A methionine on one helix of the target, a rhodanese domain-containing protein from Pseudomonadota, lay amid the site where this nanobody sat, with basic side chains and several loops nearby. All structures and binding changes below were computed from predicted interfaces, and none was measured.

Target sequence: MKLIKWLFVLGTLAVLPTVGQAQNKSEAQTEVACGTIDMLGLEALINSKAPFVLIDARTDKYFDGTLIAGAKRLSVESSQADVEKLLPSKDALIVVYCAGVGCPASKMMAGRLIKEGYKNVIDYHHGIREWKANNKPIEKL

Starting nanobody: QVQLVESGGGLVQAGGSLRLSCAASGFISGIRVMYWYRQAPGKEREWVAAIDIVLGITEYADSVKGRFTISRDNAKNTVYLQMNSLKPEDTAVYYCYVRKGGEYWGQGTQVTVSA

Backbone model:
Amino acid sequence: MKLIKWLFVLGTLAVLPTVGQAQNKSEAQTEVACGTIDMLGLEALINSKAPFVLIDARTDKYFDGTLIAGAKRLSVESSQADVEKLLPSKDALIVVYCAGVGCPASKMMAGRLIKEGYKNVIDYHHGIREWKANNKPIEKL
Amino acid sequence: QVQLVESGGGLVQAGGSLRLSCAASGFISGIRVMYWYRQAPGKEREWVAAIDIVLGITEYADSVKGRFTISRDNAKNTVYLQMNSLKPEDTAVYYCYVRKGGEYWGQGTQVTVSA
């Protein structure tokens, strides 16, 4: 008789089919966590001569023909072949930037790279607008 | 050619909700990211939300994060913008945007949020 009362208590725990129902099969969005770097941090990284890849993710809407010195262009619209050609190592340190805080492209590109298996992706969110405003080195494309 | 048609705009009271749709048609193969922008009177057009339709990655402008949700229905070539907790500052024409060899904008849908 005591074991039967225990079975009824365990039976109420079986009312938890919630794990299978919480699988989010209709999710409309996926958040991708990404580290950030500020202007002085990026300048220090560049000055250190440490190897990394600097990516200008701007679409043509925001691109004005100038780059942060040493940057390469790669947008969220780039083919997988173009991404892999520029970024052959998943272990590379990658910094992605855009025009500034109102530009989605650096976060979108960073998120894409992380989902595609790149392990060390950092977002410079204040972008080339801040860089230029502080007279930091640029290149004309 | 890519054609983008927005719908779902209207007049709503502050605190209310609207759901915008953007249907893409034409030569849509290769479109990767679909965007929502908005333009308030006298202001520059500003980014609101974006979705990578391949990977499902979403991003939001800080001003709408937590209130707006972008989603996709790839079978219909459609993205949605669910706008909750609307504020008078959200009043704008909302535009769908994609890039495929060029830039493509919809004609826009008006959202008006009354105090």

Numbering runs sequentially along each chain, without an antibody scheme. At the start, the binder's Val33, Ala50 and Glu59 surrounded that methionine, target Met108.

## Candidate 1: position 32

With tryptophan in place of Arg32 in CDR1, the target was predicted to be engaged far worse than by the starting design. The arginine had lain against target Arg112, despite their like charges, and formed a salt bridge with target Glu116. The variant could not be placed reliably, suggesting that a bulky ring was a poor substitute for a flexible, charged chain.

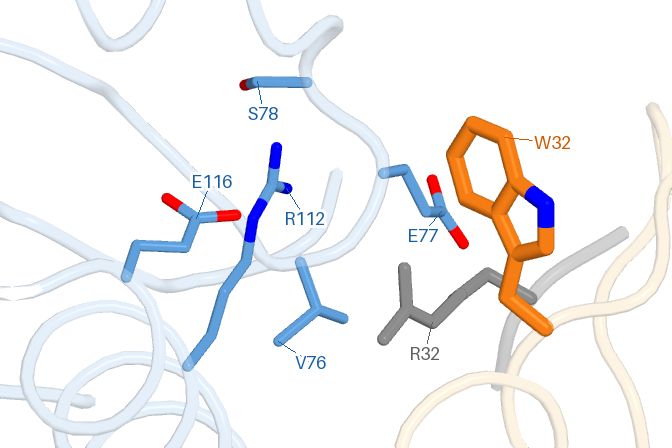
Tryptophan (orange) in place of Arg32 (gray), with target residues including Glu77, Arg112 and Glu116 in blue. In every panel, a dashed line is a polar contact in that particular model; the description keeps to bonds found in a majority of the models.

## Candidate 2: positions 55 and 103

Glutamine in place of Leu55 and tyrosine in place of Glu103 were together very unfavorable for predicted binding. The CDR2 leucine had rested on target Arg112 and Lys115, while the CDR3 glutamate only grazed target Lys61. No dependable complex emerged. Losing a nonpolar partner for those long side chains may have hurt, but neither swap was isolated.

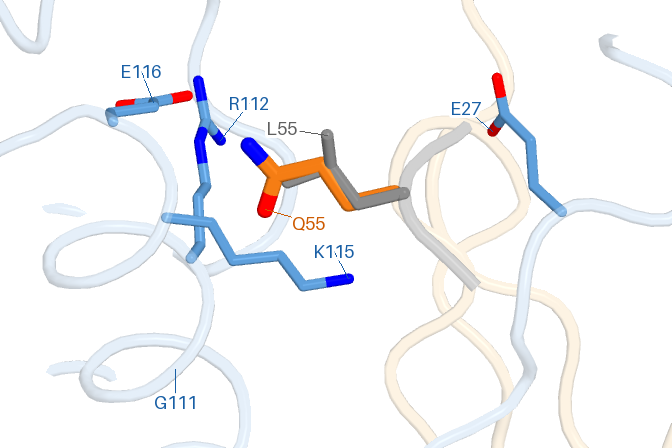
Glutamine in place of Leu55, near target Arg112 and Lys115.

## Candidate 3: positions 32 and 35

Against the starting design, the variant with tyrosine in place of Arg32 and arginine in place of Tyr35 lost heavily on predicted affinity. These CDR1 swaps removed both the charge paired with target Glu116 and the ring lying on target Pro104. The binding geometry was too uncertain to show any new contacts.

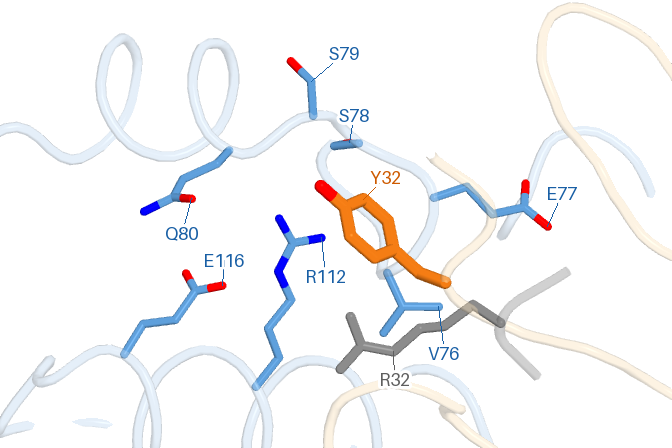
Tyrosine in place of Arg32, near target Glu77, Arg112 and Glu116.

## Candidate 4: positions 58 and 99

Lysine in place of Thr58 in CDR2, with serine in place of Arg99 in CDR3, favored binding in the model. Lys58 only brushed the target loop where threonine had touched Gln29 and made a backbone hydrogen bond with Thr30. Ser99 stayed against target Thr59 but gave up arginine's salt bridge with target Asp60.

Elsewhere, the backbones of binder Arg32 and Val33 gained hydrogen bonds to target Glu77, and binder Ile57 reached target Met108. Arg99 had also lain against Glu77, so shortening it may have let CDR1 approach, though the swaps were not tested separately. Both were carried forward.

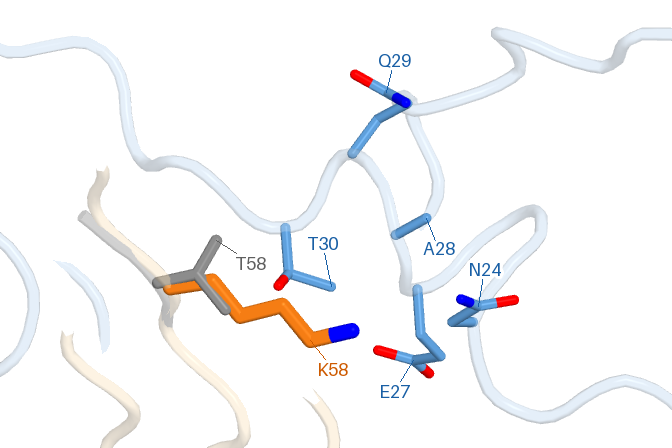
Lysine in place of Thr58, beside target Glu27, Ala28, Gln29 and Thr30.

## Candidate 5: position 101

Aspartate in place of Gly101 left predicted affinity about level with the best design so far. This CDR3 glycine had scarcely reached target Asp60, and the aspartate found no lasting partner, consistent with a position at the edge of the interface. Glycine was retained.

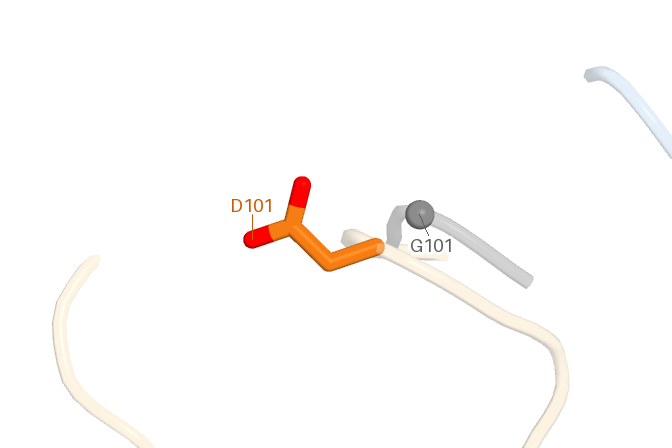
Aspartate in place of Gly101, with no target residue close enough to be drawn.

## Candidate 6: positions 32 and 35

With glutamate in place of Arg32 and methionine in place of Tyr35, modelled engagement was far worse than for the best design so far. No trustworthy arrangement was found. The glutamate may have been repelled by arginine's former partners, target Glu77 and Glu116, while methionine offered target Pro104 no flat ring.

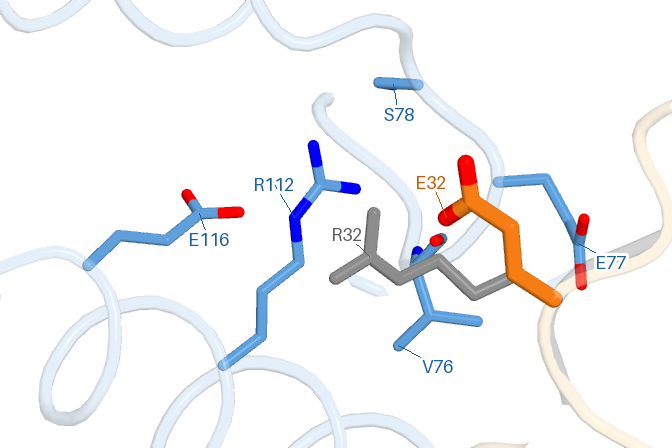
Glutamate in place of Arg32, laid onto the earlier design's pose near target Glu77, Arg112 and Glu116.

## Candidate 7: position 51

Phenylalanine in place of Ile51 was unfavorable for computed binding. Both residues at this CDR2 position only skimmed target Met108. Yet binder Arg32 and Val33 lost their backbone bonds to target Glu77, and Arg32 lost its salt bridge with target Glu116. The larger ring probably acted indirectly, by shifting how CDR1 sat.

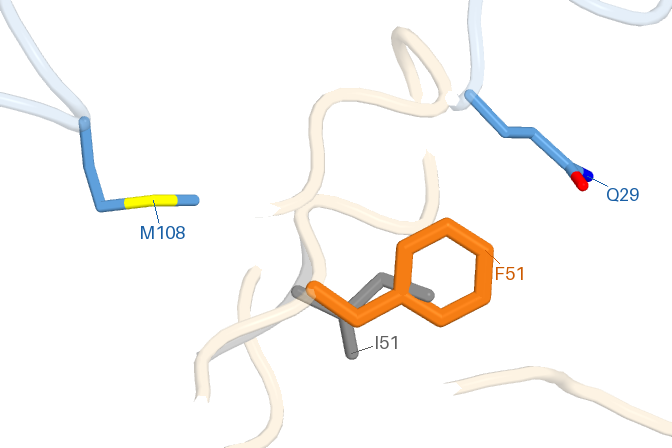
Phenylalanine in place of Ile51, with target Gln29 and Met108.

## Candidate 8: positions 57 and 59

Against the best design so far, the CDR2 variant with leucine in place of Ile57 and aspartate in place of Glu59 won on predicted affinity. Leu57 kept target Gly111 and Lys115 but let go of target Val32 and Met108. Glu59 had touched target Lys107 and Met108 while sitting near the like charge of target Glu31. The shorter Asp59 avoided that acid and formed a salt bridge with Lys107.

Binder Ser99 also gained hydrogen bonds to target Asp60, and binder Tyr35 met target Thr59. Better charge pairing was a plausible cause, although leucine's share could not be separated. Both swaps were kept.

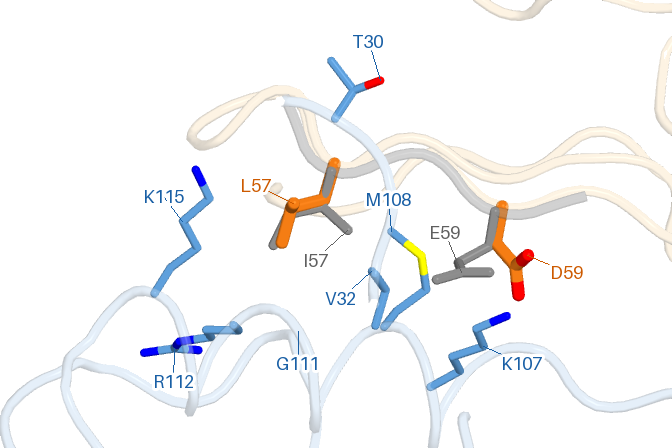
Leucine in place of Ile57 and aspartate in place of Glu59, near target Lys107, Met108, Gly111 and Lys115.

## Candidate 9: position 35

Asparagine in place of Tyr35 strongly disfavored predicted binding. Tyrosine had spanned target Thr59 and Pro104, whereas the small amide hardly reached the proline. Binder Tyr97 and Ser99 lost hydrogen bonds to target Lys61 and Asp60, respectively, and a new bond from binder Tyr37 to target Tyr62 did not compensate. Aromatic rings stack well on proline, and this one seemed also to steady its neighbors.

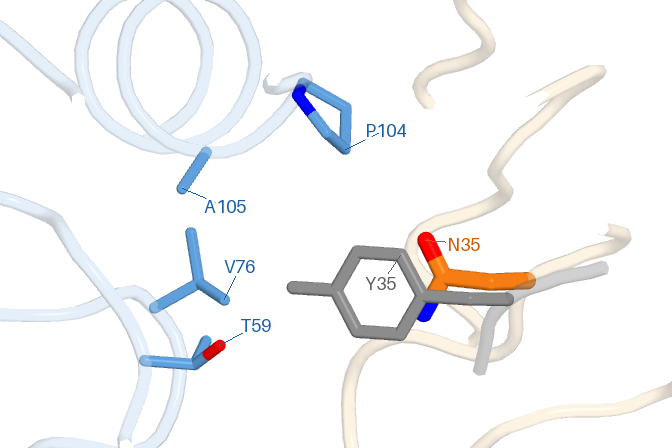
Asparagine in place of Tyr35, near target Thr59 and Pro104.

## Candidate 10: positions 32 and 99

Tyrosine in place of Arg32, with isoleucine in place of Ser99, brought a large loss of predicted affinity. Arg32 had contacted target Glu77 and Arg112, and Ser99 had hydrogen-bonded to target Asp60, which isoleucine's side chain cannot do. The model settled on no convincing complex, and either swap could have been responsible.

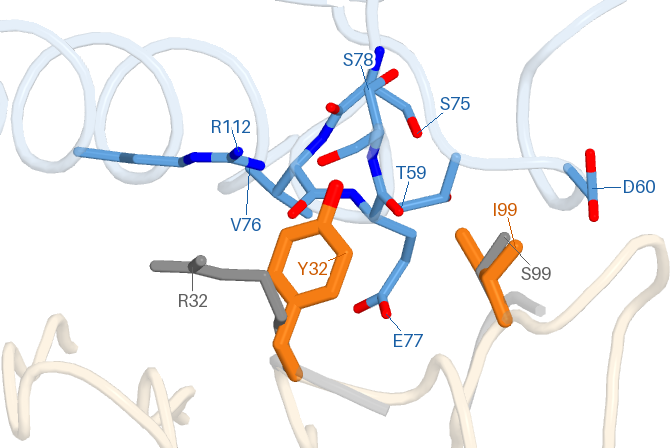
Tyrosine in place of Arg32 and isoleucine in place of Ser99, laid onto the earlier design's pose near target Asp60, Glu77 and Arg112.

## Candidate 11: positions 33 and 50

With histidine in place of Val33 and tyrosine in place of Ala50, the target was expected to be held far more weakly than by the best design so far. The CDR1 valine had fitted against target Val76, and the CDR2 alanine against target Met108. Rings may have overfilled these spaces, but the variant's placement was too doubtful to confirm it.

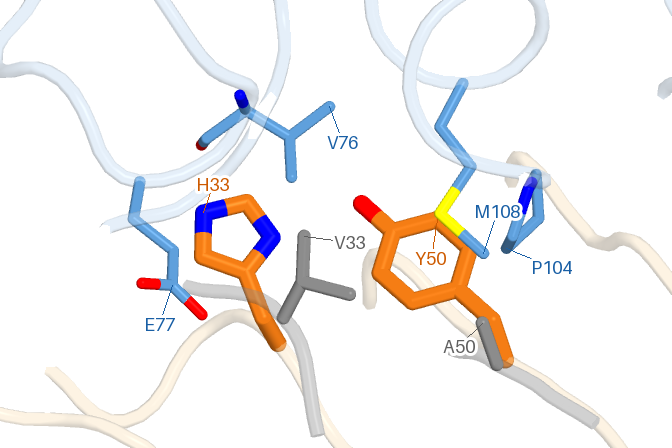
Histidine in place of Val33 and tyrosine in place of Ala50, with target Val76, Glu77, Pro104 and Met108.

## Candidate 12: positions 35 and 59

Aspartate in place of Tyr35 and threonine in place of Asp59 were jointly very unfavorable in the prediction. Like asparagine earlier, Asp35 made only glancing contact with target Pro104, and hydrogen bonds to target Asp60 and Lys61 were lost. The new threonine touched target Met108 but could not keep the salt bridge with target Lys107. Both changes may have contributed.

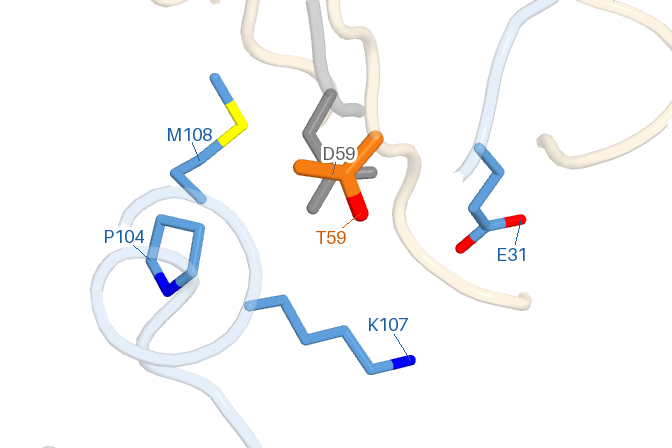
Threonine in place of Asp59, near target Lys107 and Met108.

## Candidate 13: position 58

Against the best design so far, the variant with isoleucine in place of Lys58 won on computed affinity. At this stage the lysine had offered just a backbone hydrogen bond with target Thr30. Isoleucine kept it, added backbone pairing with target Val32, and nestled against target Gln29 and Glu31.

Binder Gly56, Tyr60 and Ile70 also engaged that loop, although some contacts with target Thr59, Asp60 and Lys61 were lost. Isoleucine favors an extended backbone and offers a nonpolar surface, which may have helped CDR2 pair with the loop like a neighboring strand. The swap was carried forward.

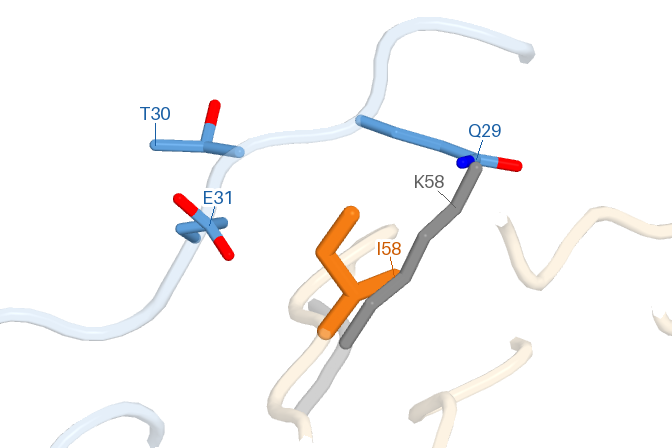
Isoleucine in place of Lys58, beside target Gln29, Thr30 and Glu31.

## Candidate 14: position 58

Phenylalanine in place of Ile58 had a roughly neutral influence on modelled binding. The ring lay along target Gln29, Thr30 and Glu31 and preserved the backbone pairing. Target Glu31 traded its contact with binder Tyr60 for a salt bridge with binder Lys65. Nonpolar bulk thus seemed to matter more than exact shape. Isoleucine stayed.

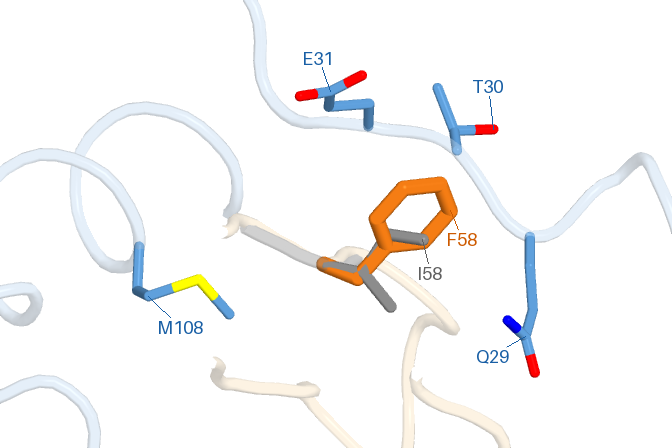
Phenylalanine in place of Ile58, beside target Gln29, Thr30 and Glu31.

## Candidate 15: positions 55 and 58

Isoleucine in place of Leu55, with lysine in place of Ile58, gave a loss of predicted affinity. Ile55 kept target Lys115 but missed target Arg112. Lys58 gave up the packing against target Gln29 and Glu31 and the backbone bond with target Val32. This largely reversed candidate 13, making lysine the likelier cause.

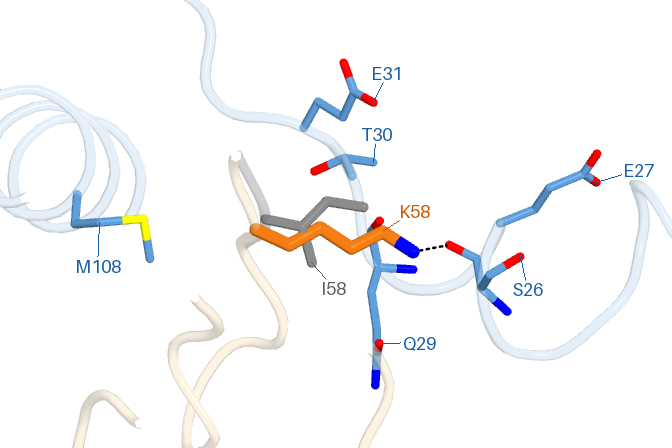
Lysine in place of Ile58, near target Gln29, Thr30 and Glu31.

## Candidate 16: positions 57 and 58

With isoleucine in place of Leu57 and threonine in place of Ile58, predicted engagement was worse than for the best design so far. Both swaps restored starting residues. Ile57 added contacts with target Met108 and Lys115, but Thr58 lost target Glu31 and the backbone bond with target Val32. Threonine also favors extended backbones, so that preference alone seemed insufficient for full pairing.

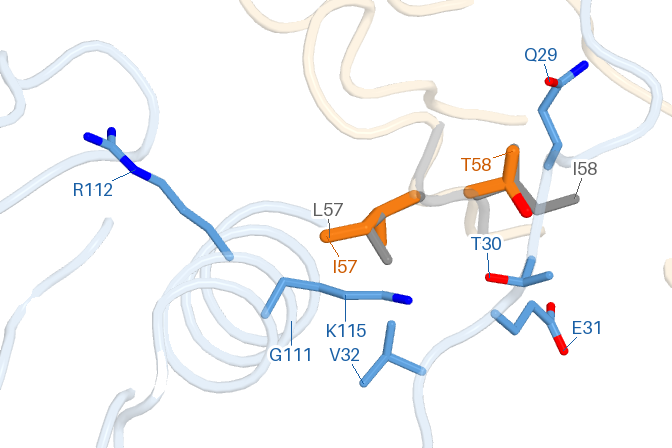
Isoleucine in place of Leu57 and threonine in place of Ile58, near target Gln29, Thr30, Val32 and Lys115.

## Candidate 17: positions 50 and 97

Methionine in place of Ala50 and aspartate in place of Tyr97 were together highly unfavorable for computed binding. Met50 reached target Pro104 as well as Met108, and Asp97 in CDR3 formed a salt bridge with target Lys61. However, binder Arg32 and Val33 lost their backbone bonds to target Glu77, and binder Ser99 left target Thr59. The local gains may have come at the cost of unseating CDR1.

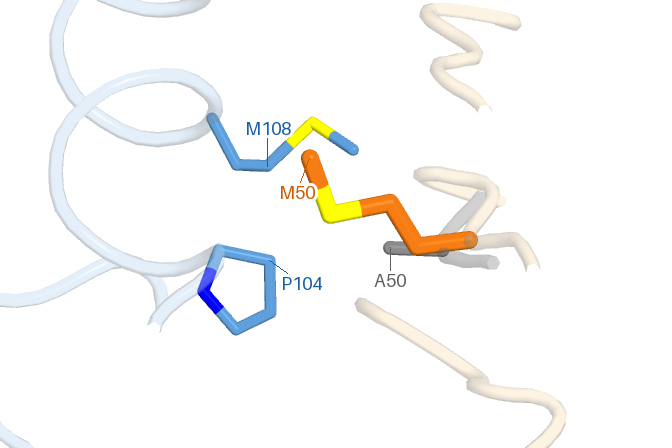
Methionine in place of Ala50, with target Pro104 and Met108.

## Candidate 18: positions 30 and 55

Against the best design so far, the variant with proline in place of Gly30 and isoleucine in place of Leu55 roughly tied on predicted affinity. In CDR1, proline only grazed target Glu77, as glycine had. Ile55 this time retained both target Arg112 and Lys115, as might be expected of a conservative change. Neither swap was adopted.

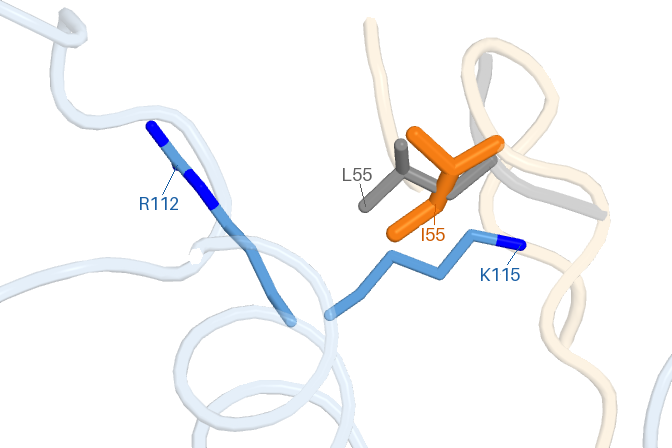
Isoleucine in place of Leu55, with target Arg112 and Lys115.

## The resulting design

Candidate 13 was the best overall, with a confidently modelled interface and far better predicted binding than the start. It carried leucine in place of Ile57, isoleucine in place of Thr58, aspartate in place of Glu59 and serine in place of Arg99.

Final nanobody: QVQLVESGGGLVQAGGSLRLSCAASGFISGIRVMYWYRQAPGKEREWVAAIDIVLGLIDYADSVKGRFTISRDNAKNTVYLQMNSLKPEDTAVYYCYVSKGGEYWGQGTQVTVSA

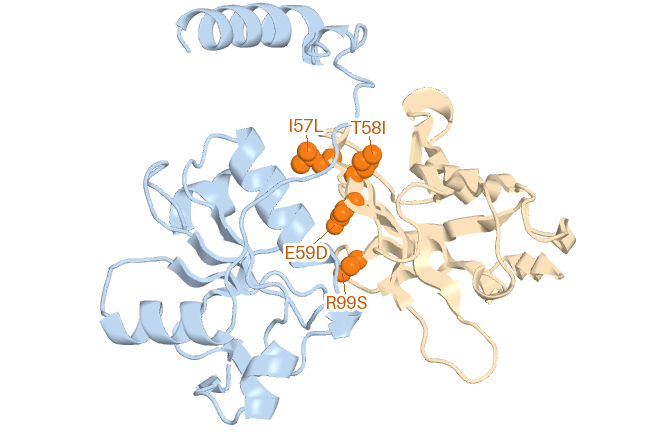
The whole final complex, with the target pale blue, the binder pale orange and side chains that differ from the start as orange spheres.

## What the predictions favored

In CDR2, the predictions favored a sizeable nonpolar residue, isoleucine or phenylalanine, at binder position 58, with its backbone paired to target Thr30 and Val32. Aliphatic side chains at binder positions 55 and 57 suited the target helix around Gly111 and Arg112. A short acid at 59 facing target Lys107 and a small polar residue at 99 beside target Thr59 also belonged to improved designs, though each arrived with a second swap.

In CDR1, the model preferred arginine at 32, tyrosine at 35 against target Pro104, and backbone bonds from binder positions 32 and 33 to target Glu77. The clearest things to avoid were tryptophan at binder position 32, a small polar residue at 35, phenylalanine at 51 and lysine at 58. Paired swaps also cast doubt on extra bulk at 33 and 50. New contacts did not improve predicted binding when CDR1 lost its hold on target Glu77.